A lysine stands out from one helix of the conjugal transfer transcriptional regulator TraJ, from Pseudomonadota, just beyond a glycine-rich stretch that leaves the surface unusually open. A 94-residue minibinder was modelled against this site. Every structure and outcome here came from structure prediction, and binding was never measured.

Target sequence: MMEETKRKHHLRVPVFKAEQEAIEENAARAGMSVARYLREVGMGYKIQGVVDFEQVKELAKINGDLGRLGGLLKLWLTDDVRTARFGADTITAVLERVMQTQAEMSAVMTKVVIPRSGKL

Starting binder: SVKKFNKDEDKVDDLHKEAIEDPENSIEPLKEIVEILEKMEKMAKDEDGIIGEDQRLKIKNNAYIALILLNKLPADDPIVKKLKKKLKKILKSL

This is the structural model for those sequences.
């Protein structure tokens, strides 16, 4: 017996204009199409994102920038020309500051992830 | 190597941007992120199975971002469940 691979069934939800606008706004805040939002809410899923898509975009940018900076510093520690000019202690001190910031970021993200499920 | 690890991390960053830009088609980049993070963890372990703190934090934070993105997808999707399980395993091991 073949399983369904395409959504073929539709539900109709008559709404007032104010209800339509509220649903559209809630879906947009969750970063979902209206159809997906209604489907997930109707199935009993929790939609409460502590972080919306704009916030995730900012987190991803900060994470990427910190990662690249830390990666360059780590390469410098293995590169004889740069360590000879700046000294390994100086490069290590800057890397440690980057790592401290990454650890603080991790603590914030743990609060976002762990309180929702307790499964982590 | 540090160079290879950094290259994989840059790829993960690009895939995160791809997933954020197109949330409806984020399963594929998220699958690839999880695969790369598993490889990065294996690559980062030394002969004694120890990971340097700098690389540990990078893997950990990228896994959290991927998990946040997965939490916005349907929780009952078997692929989403599998990817979350793999990420949680990585996070527990770090």

Each step made substitutions in the parent, the best binder so far, and was compared with it. Substituted residues are always the binder's, and the partners they touched are TraJ's.

The first step combined Asn61Thr, Ile68Lys, Lys72Arg and Leu73Phe. Asn61 had hydrogen-bonded to the Gln102 backbone, Ile68 lay against Met109, Val112 and Val113, Lys72 met Arg36, Val51 and Phe53, and Leu73 grazed Arg36. The variant ranked far lower, with no reliable placement on the target. A charge in the hydrophobic patch around binder position 68 was a plausible cause, though it was not tested alone.

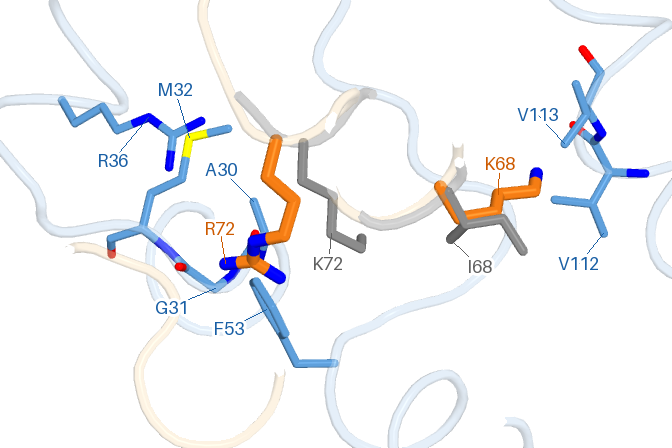
Ile68Lys and Lys72Arg, overlaid on the parent's pose near target Arg36, Phe53, Val112 and Val113, with old side chains gray, new ones orange and target residues blue. Here and below, any dashes link polar atoms that lie close in one sampled model; a bond that most other predictions lack is treated as absent in the text.

Pro23Asn replaced a loop residue resting on Phe53, while Leu91Met changed one with no lasting contact. The pair came out far behind in the prediction, and the complex was uncertain. The proline may have both shaped the loop and covered the aromatic ring.

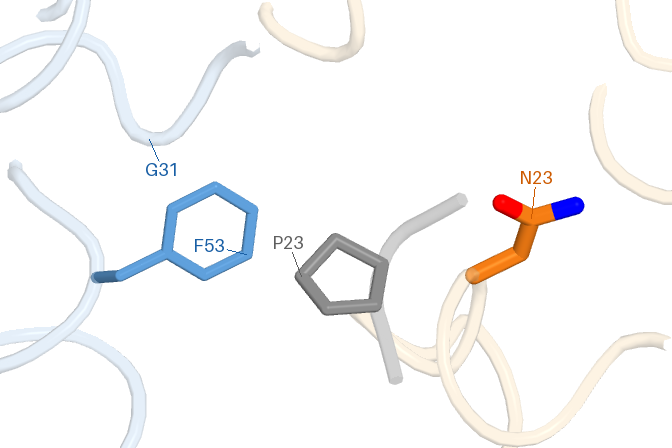
Pro23Asn, overlaid on the parent's pose beside target Gly31 and Phe53.

Next came Gln55Ser, at a position without a steady partner, and Lys72Tyr, where the lysine touched Phe53 and bonded to Arg36 and the Val51 backbone. This was a better predicted binder and became the parent. Ser55 hydrogen-bonded to Lys74, the prominent target lysine. Tyr72 kept the old contacts and added Ala30, Gly31 and Val56, while the binder's Ile50 settled against Leu95, Glu96 and Met99. A ring probably suited the largely nonpolar surface near Phe53, although either substitution could have contributed.

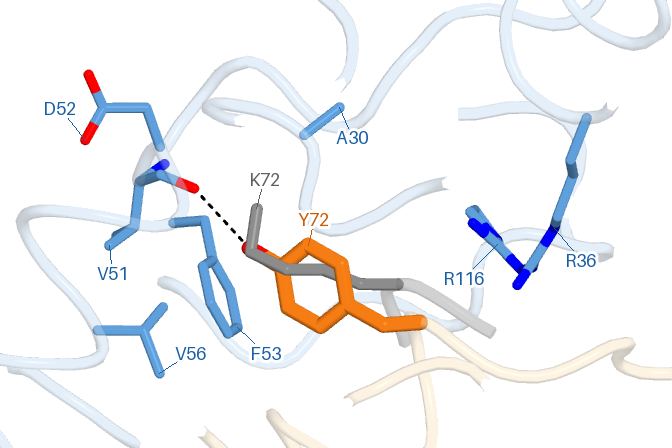
Lys72Tyr among target Ala30, Arg36, Val51, Phe53 and Val56.

Tyr72Leu then replaced that ring, alongside Phe5Trp at a residue that only brushed Lys74. The modelled interaction got weaker. Trp5 remained marginal, and Leu72 retained only Phe53 and the backbone bond to Arg36, suggesting that leucine was too small to cover the same surface.

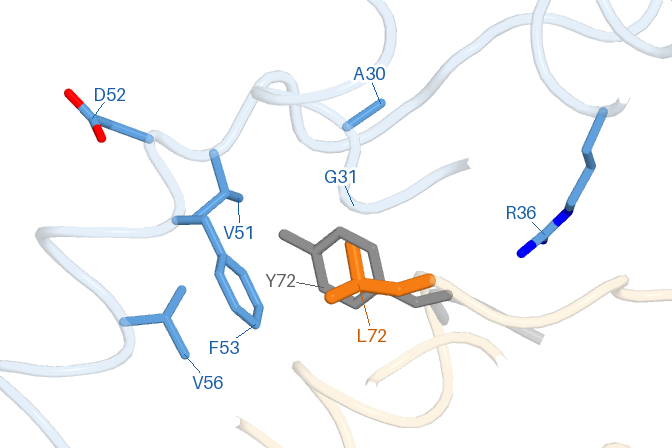
Tyr72Leu near target Ala30, Gly31, Arg36, Phe53 and Val56.

Glu9Leu and Asp54Trp changed, respectively, a contact with Gly67 and a residue that touched Met99 and formed a salt bridge with Lys74. The result was inferior by the score. Leu9 scarcely reached Gly67. Trp54 spread from the glycines to Leu95 and Met99 and bonded to Gln102, but gave up the salt bridge, and the binder's Lys58 lost its bond to the Gly67 backbone. The extra bulk may have cost more in polar interactions than it returned.

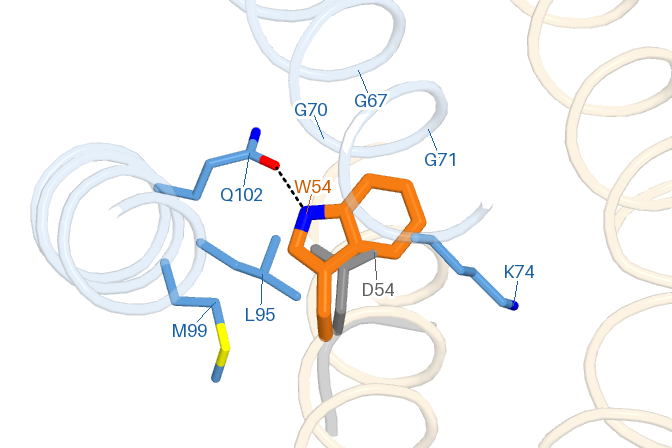
Asp54Trp with target Gly67, Gly70, Gly71, Lys74, Leu95, Met99 and Gln102.

The same aspartate was changed in Asp54Gln, together with Tyr64Leu, whose tyrosine lay on Met109 and hydrogen-bonded to Thr110. The variant ranked higher, and both were kept. Gln54 bonded to Lys74 and Gln102 while lying against Gly70, Leu95 and Met99, and Leu64 sat on Ser106 and Met109. Glutamine seemed to have the length and polarity to link two target helices, though its share of the gain was not isolated.

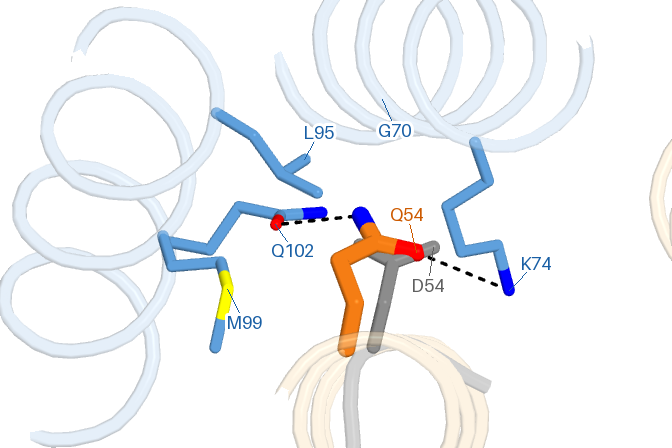
Asp54Gln with target Gly70, Lys74, Leu95, Met99 and Gln102.

The following step made Glu53Pro, Ile65Thr, Leu67Ala and Leu73Phe. Ile65 had touched Leu59, Ala60, Asn63 and Met109, and Leu67 had touched Val113; the other two made little or no contact. It was a far poorer predicted binder, with no dependable docking. Trimming two hydrophobic side chains and putting proline in the main binding helix were both reasonable suspects.

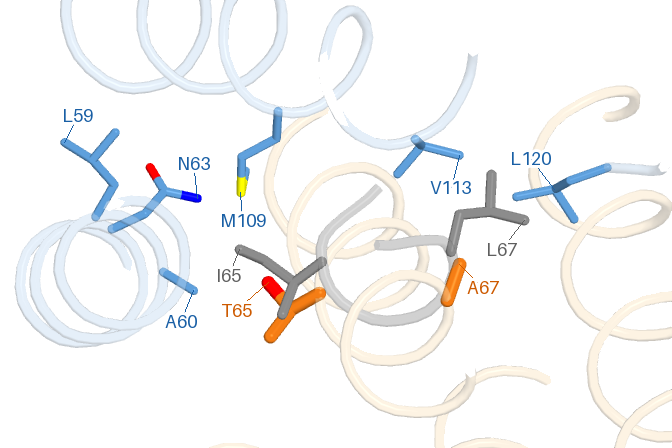
Ile65Thr and Leu67Ala near target Leu59, Ala60, Asn63, Met109 and Val113.

Ile65Leu revisited that isoleucine, with Glu9Asp, Lys58Thr and Leu70Arg. Glu9 and Lys58 both contacted Gly67, Lys58 also lay close to the like charge of Lys74, and Leu70 had no regular partner. This set came out ahead in the prediction and was carried forward. Thr58 bonded to Gln102, Leu65 kept only Ala60, Asp9 grazed Gly67 and Arg68, and Arg70 stayed free. The binder's Tyr72 lost its bond to Val51. Relief of the repulsion between lysines was an attractive explanation, but remained an inference.

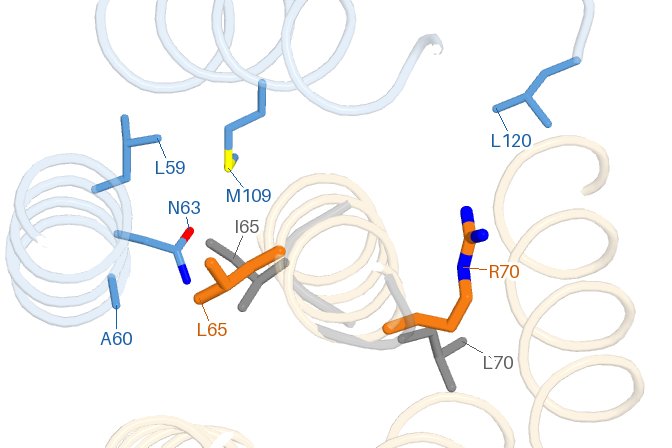
Ile65Leu and Leu70Arg, with target Leu59, Ala60, Asn63, Met109 and Leu120.

Glu24Ile altered a loop residue lying against Arg36, and Arg70Asn altered the free arginine. The ranking hardly moved, so the parent stayed. Neither new residue held a contact, implying that the one with Arg36 mattered little.

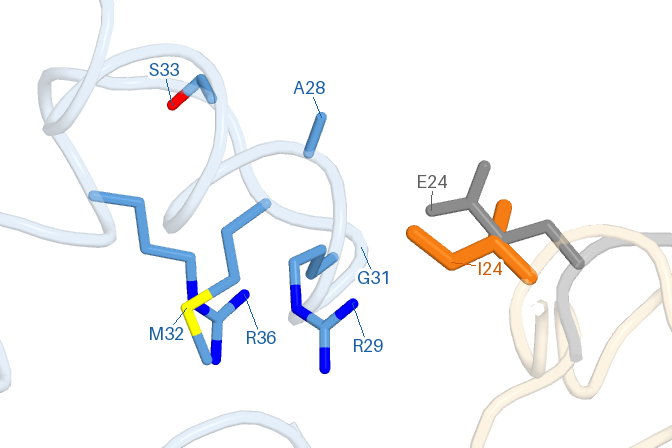
Glu24Ile near target Arg29, Met32, Ser33 and Arg36.

Asn6Glu, Asp10Tyr, Ile51Asp and Leu64Met followed. Asn6 had bonded to the Gly71 backbone, Asp10 skimmed Arg68, Ile51 touched Lys74, and Leu64 covered Ser106 and Met109. The variant ranked lower. Glu6 traded its backbone bond for a salt bridge with Lys74, Tyr10 lay on Arg68, and Asp51 and Met64 kept the old partners. The lost bond, or the binder's Gln54 leaving Leu95, might have outweighed the new charge pair.

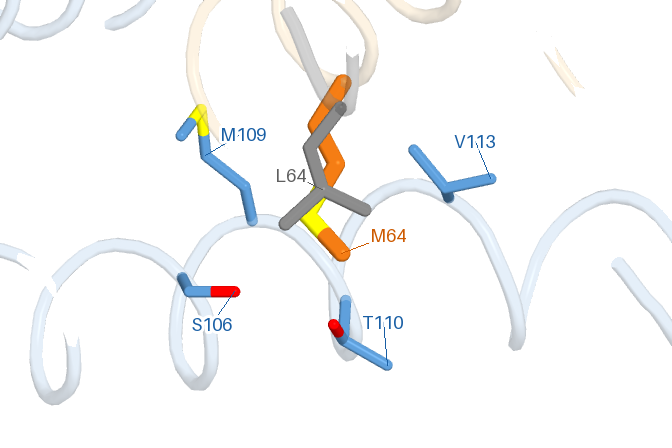
Leu64Met beside target Ser106, Met109, Thr110 and Val113.

Glu53Arg and Lys88Tyr involved residues with only glancing contacts, to Met99 and Leu120 respectively. The prediction was essentially level, and neither was retained. Arg53 still grazed Met99 and Tyr88 just reached Val113, as expected for positions on the rim.

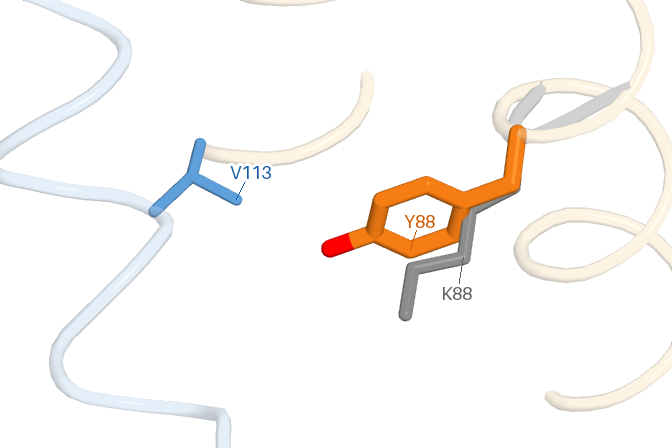
Lys88Tyr near target Val113, with the old binder overlaid on the new pose.

Lys88Arg changed the same rim lysine, paired with His16Phe at a residue lacking a stable partner. The variant was about equal by the score and was set aside. Arg88 bonded to the Leu120 backbone and Phe16 brushed Asn63. A bond to the probably mobile end of the target chain apparently added little.

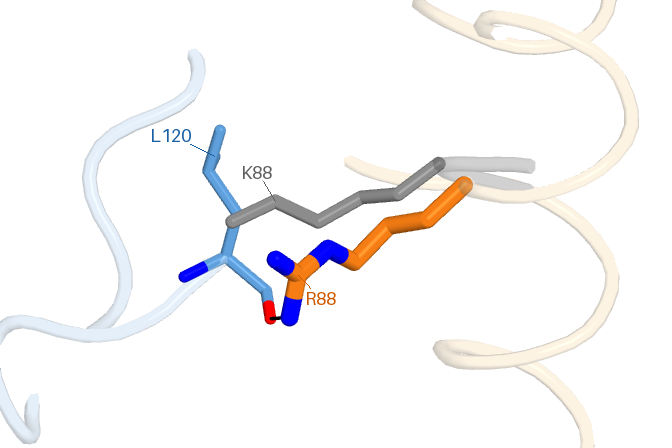
Lys88Arg beside target Leu120.

Ile20Tyr and Asn61His enlarged two interface residues: Ile20 touched Phe53 and Lys57, while Asn61 bonded to Ser106 and the Gln102 backbone. The modelled interaction got much weaker. Yet Tyr20 added Val56 and Ala60, and His61 kept both bonds and added one to Asn63. The contacts did not explain the drop, though crowding was possible.

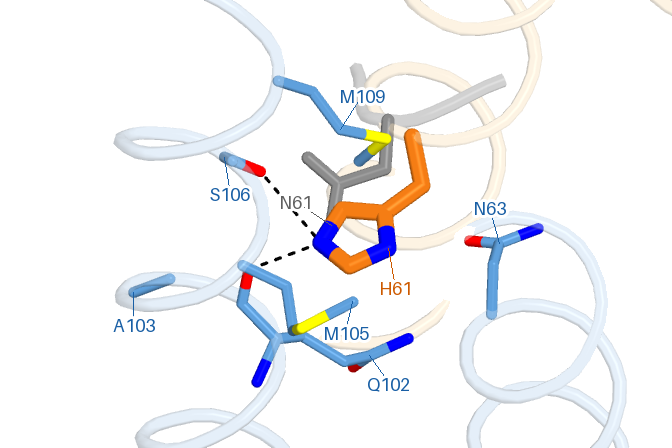
Asn61His among target Asn63, Gln102, Met105, Ser106 and Met109.

Glu24Leu again replaced the glutamate beside Arg36, this time with Lys84Met, which changed a residue clear of the target. The design ranked about the same, leaving the parent in place. Neither side chain found a lasting partner, consistent with a dispensable loop contact.

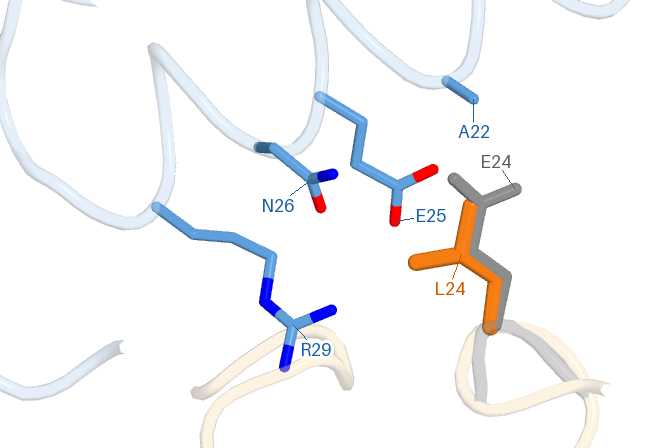
Glu24Leu near target Glu25, Asn26 and Arg29, with the old binder overlaid on the new pose.

Gln54Ile replaced the residue linking Lys74 and Gln102, and Tyr72Lys the ring now resting on Phe53 alone. The pair came out behind in the prediction. Ile54 kept nonpolar contacts and added Val98 but made neither hydrogen bond, while Lys72 still touched Phe53. Losing the bonds, the ring or both probably accounted for the decline.

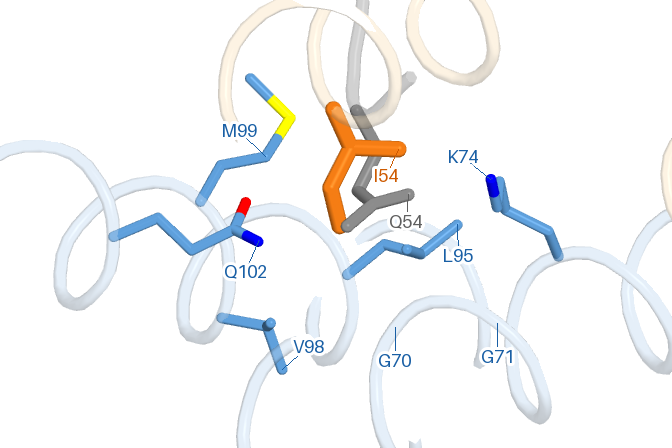
Gln54Ile with target Lys74, Leu95, Val98, Met99 and Gln102.

Another step joined Phe5Tyr, Glu24Ala, Leu64Glu and Leu69Asp. Phe5 and Leu69 had lightly touched Lys74 and Val56 respectively, Glu24 lay on Arg36, and Leu64 on Ser106 and Met109. The result was far inferior by the score. Tyr5 reached Gly71 and Lys74 as the binder's Asn6 lost Gly71, and Ala24 had no partner. Glu64 bonded to Ser106, but it and Asp69 placed charges beside Met109 and Val56, where shedding water was likely costly.

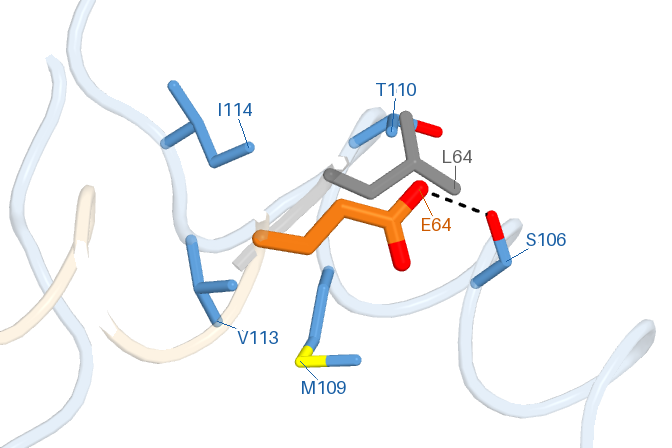
Leu64Glu near target Ser106, Met109, Thr110 and Val113.

Pro23Val replaced the proline on Phe53, and Leu57Lys a leucine against Met99 and Gln102. The variant ranked far lower and could not be placed with confidence. Both variants lacking Pro23 had now behaved this way, although each carried a second substitution, here a charge facing a methionine.

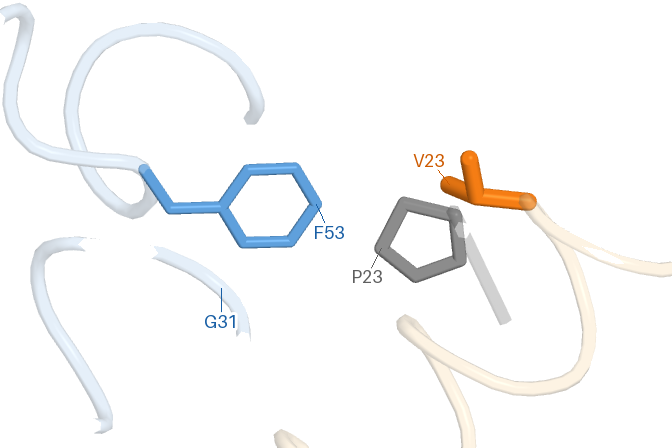
Pro23Val, overlaid on the parent's pose beside target Gly31 and Phe53.

The best design came from the eighth step and carried Glu9Asp, Asp54Gln, Gln55Ser, Lys58Thr, Tyr64Leu, Ile65Leu, Leu70Arg and Lys72Tyr. It was a far better predicted binder than the start, with a confidently modelled interface.

Final binder: SVKKFNKDDDKVDDLHKEAIEDPENSIEPLKEIVEILEKMEKMAKDEDGIIGEQSRLTIKNNALLALILRNYLPADDPIVKKLKKKLKKILKSL

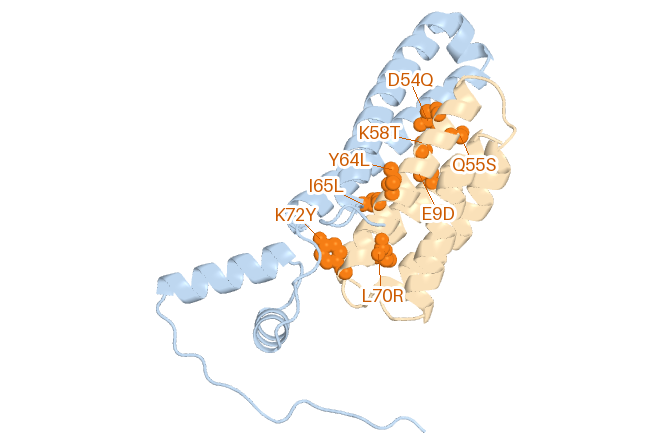
The final complex, with the target pale blue, the binder pale orange and side chains that differ from the start as orange spheres.

The predictions favored a binder whose third helix carried most of the interface. In its polar part they favored neutral hydrogen-bonding side chains: Gln54 and Ser55 for target Lys74, Gln54 and Thr58 for target Gln102, and a compact Asn61 for target Gln102 and Ser106. Around these, the binder's Ile50 and Leu57 covered target Met99, Leu65 met target Ala60, and Leu64, Leu67 and Ile68 covered the patch at target Met109 and Val113. Target Phe53 was best served by the binder's Ile20, Pro23 and an aromatic residue at 72, while the binder's Asn6 held the backbone of target Gly71.

Since substitutions always came in groups, the cautions were provisional. The predictions disfavored charges against the hydrophobic patches, loss of the binder's Pro23, a hydrophobic residue at binder position 54, and added bulk at 20 and 61. The changes tried at binder positions 16, 24, 84 and 88 made little difference, and extra contacts alone did not ensure a better predicted binder.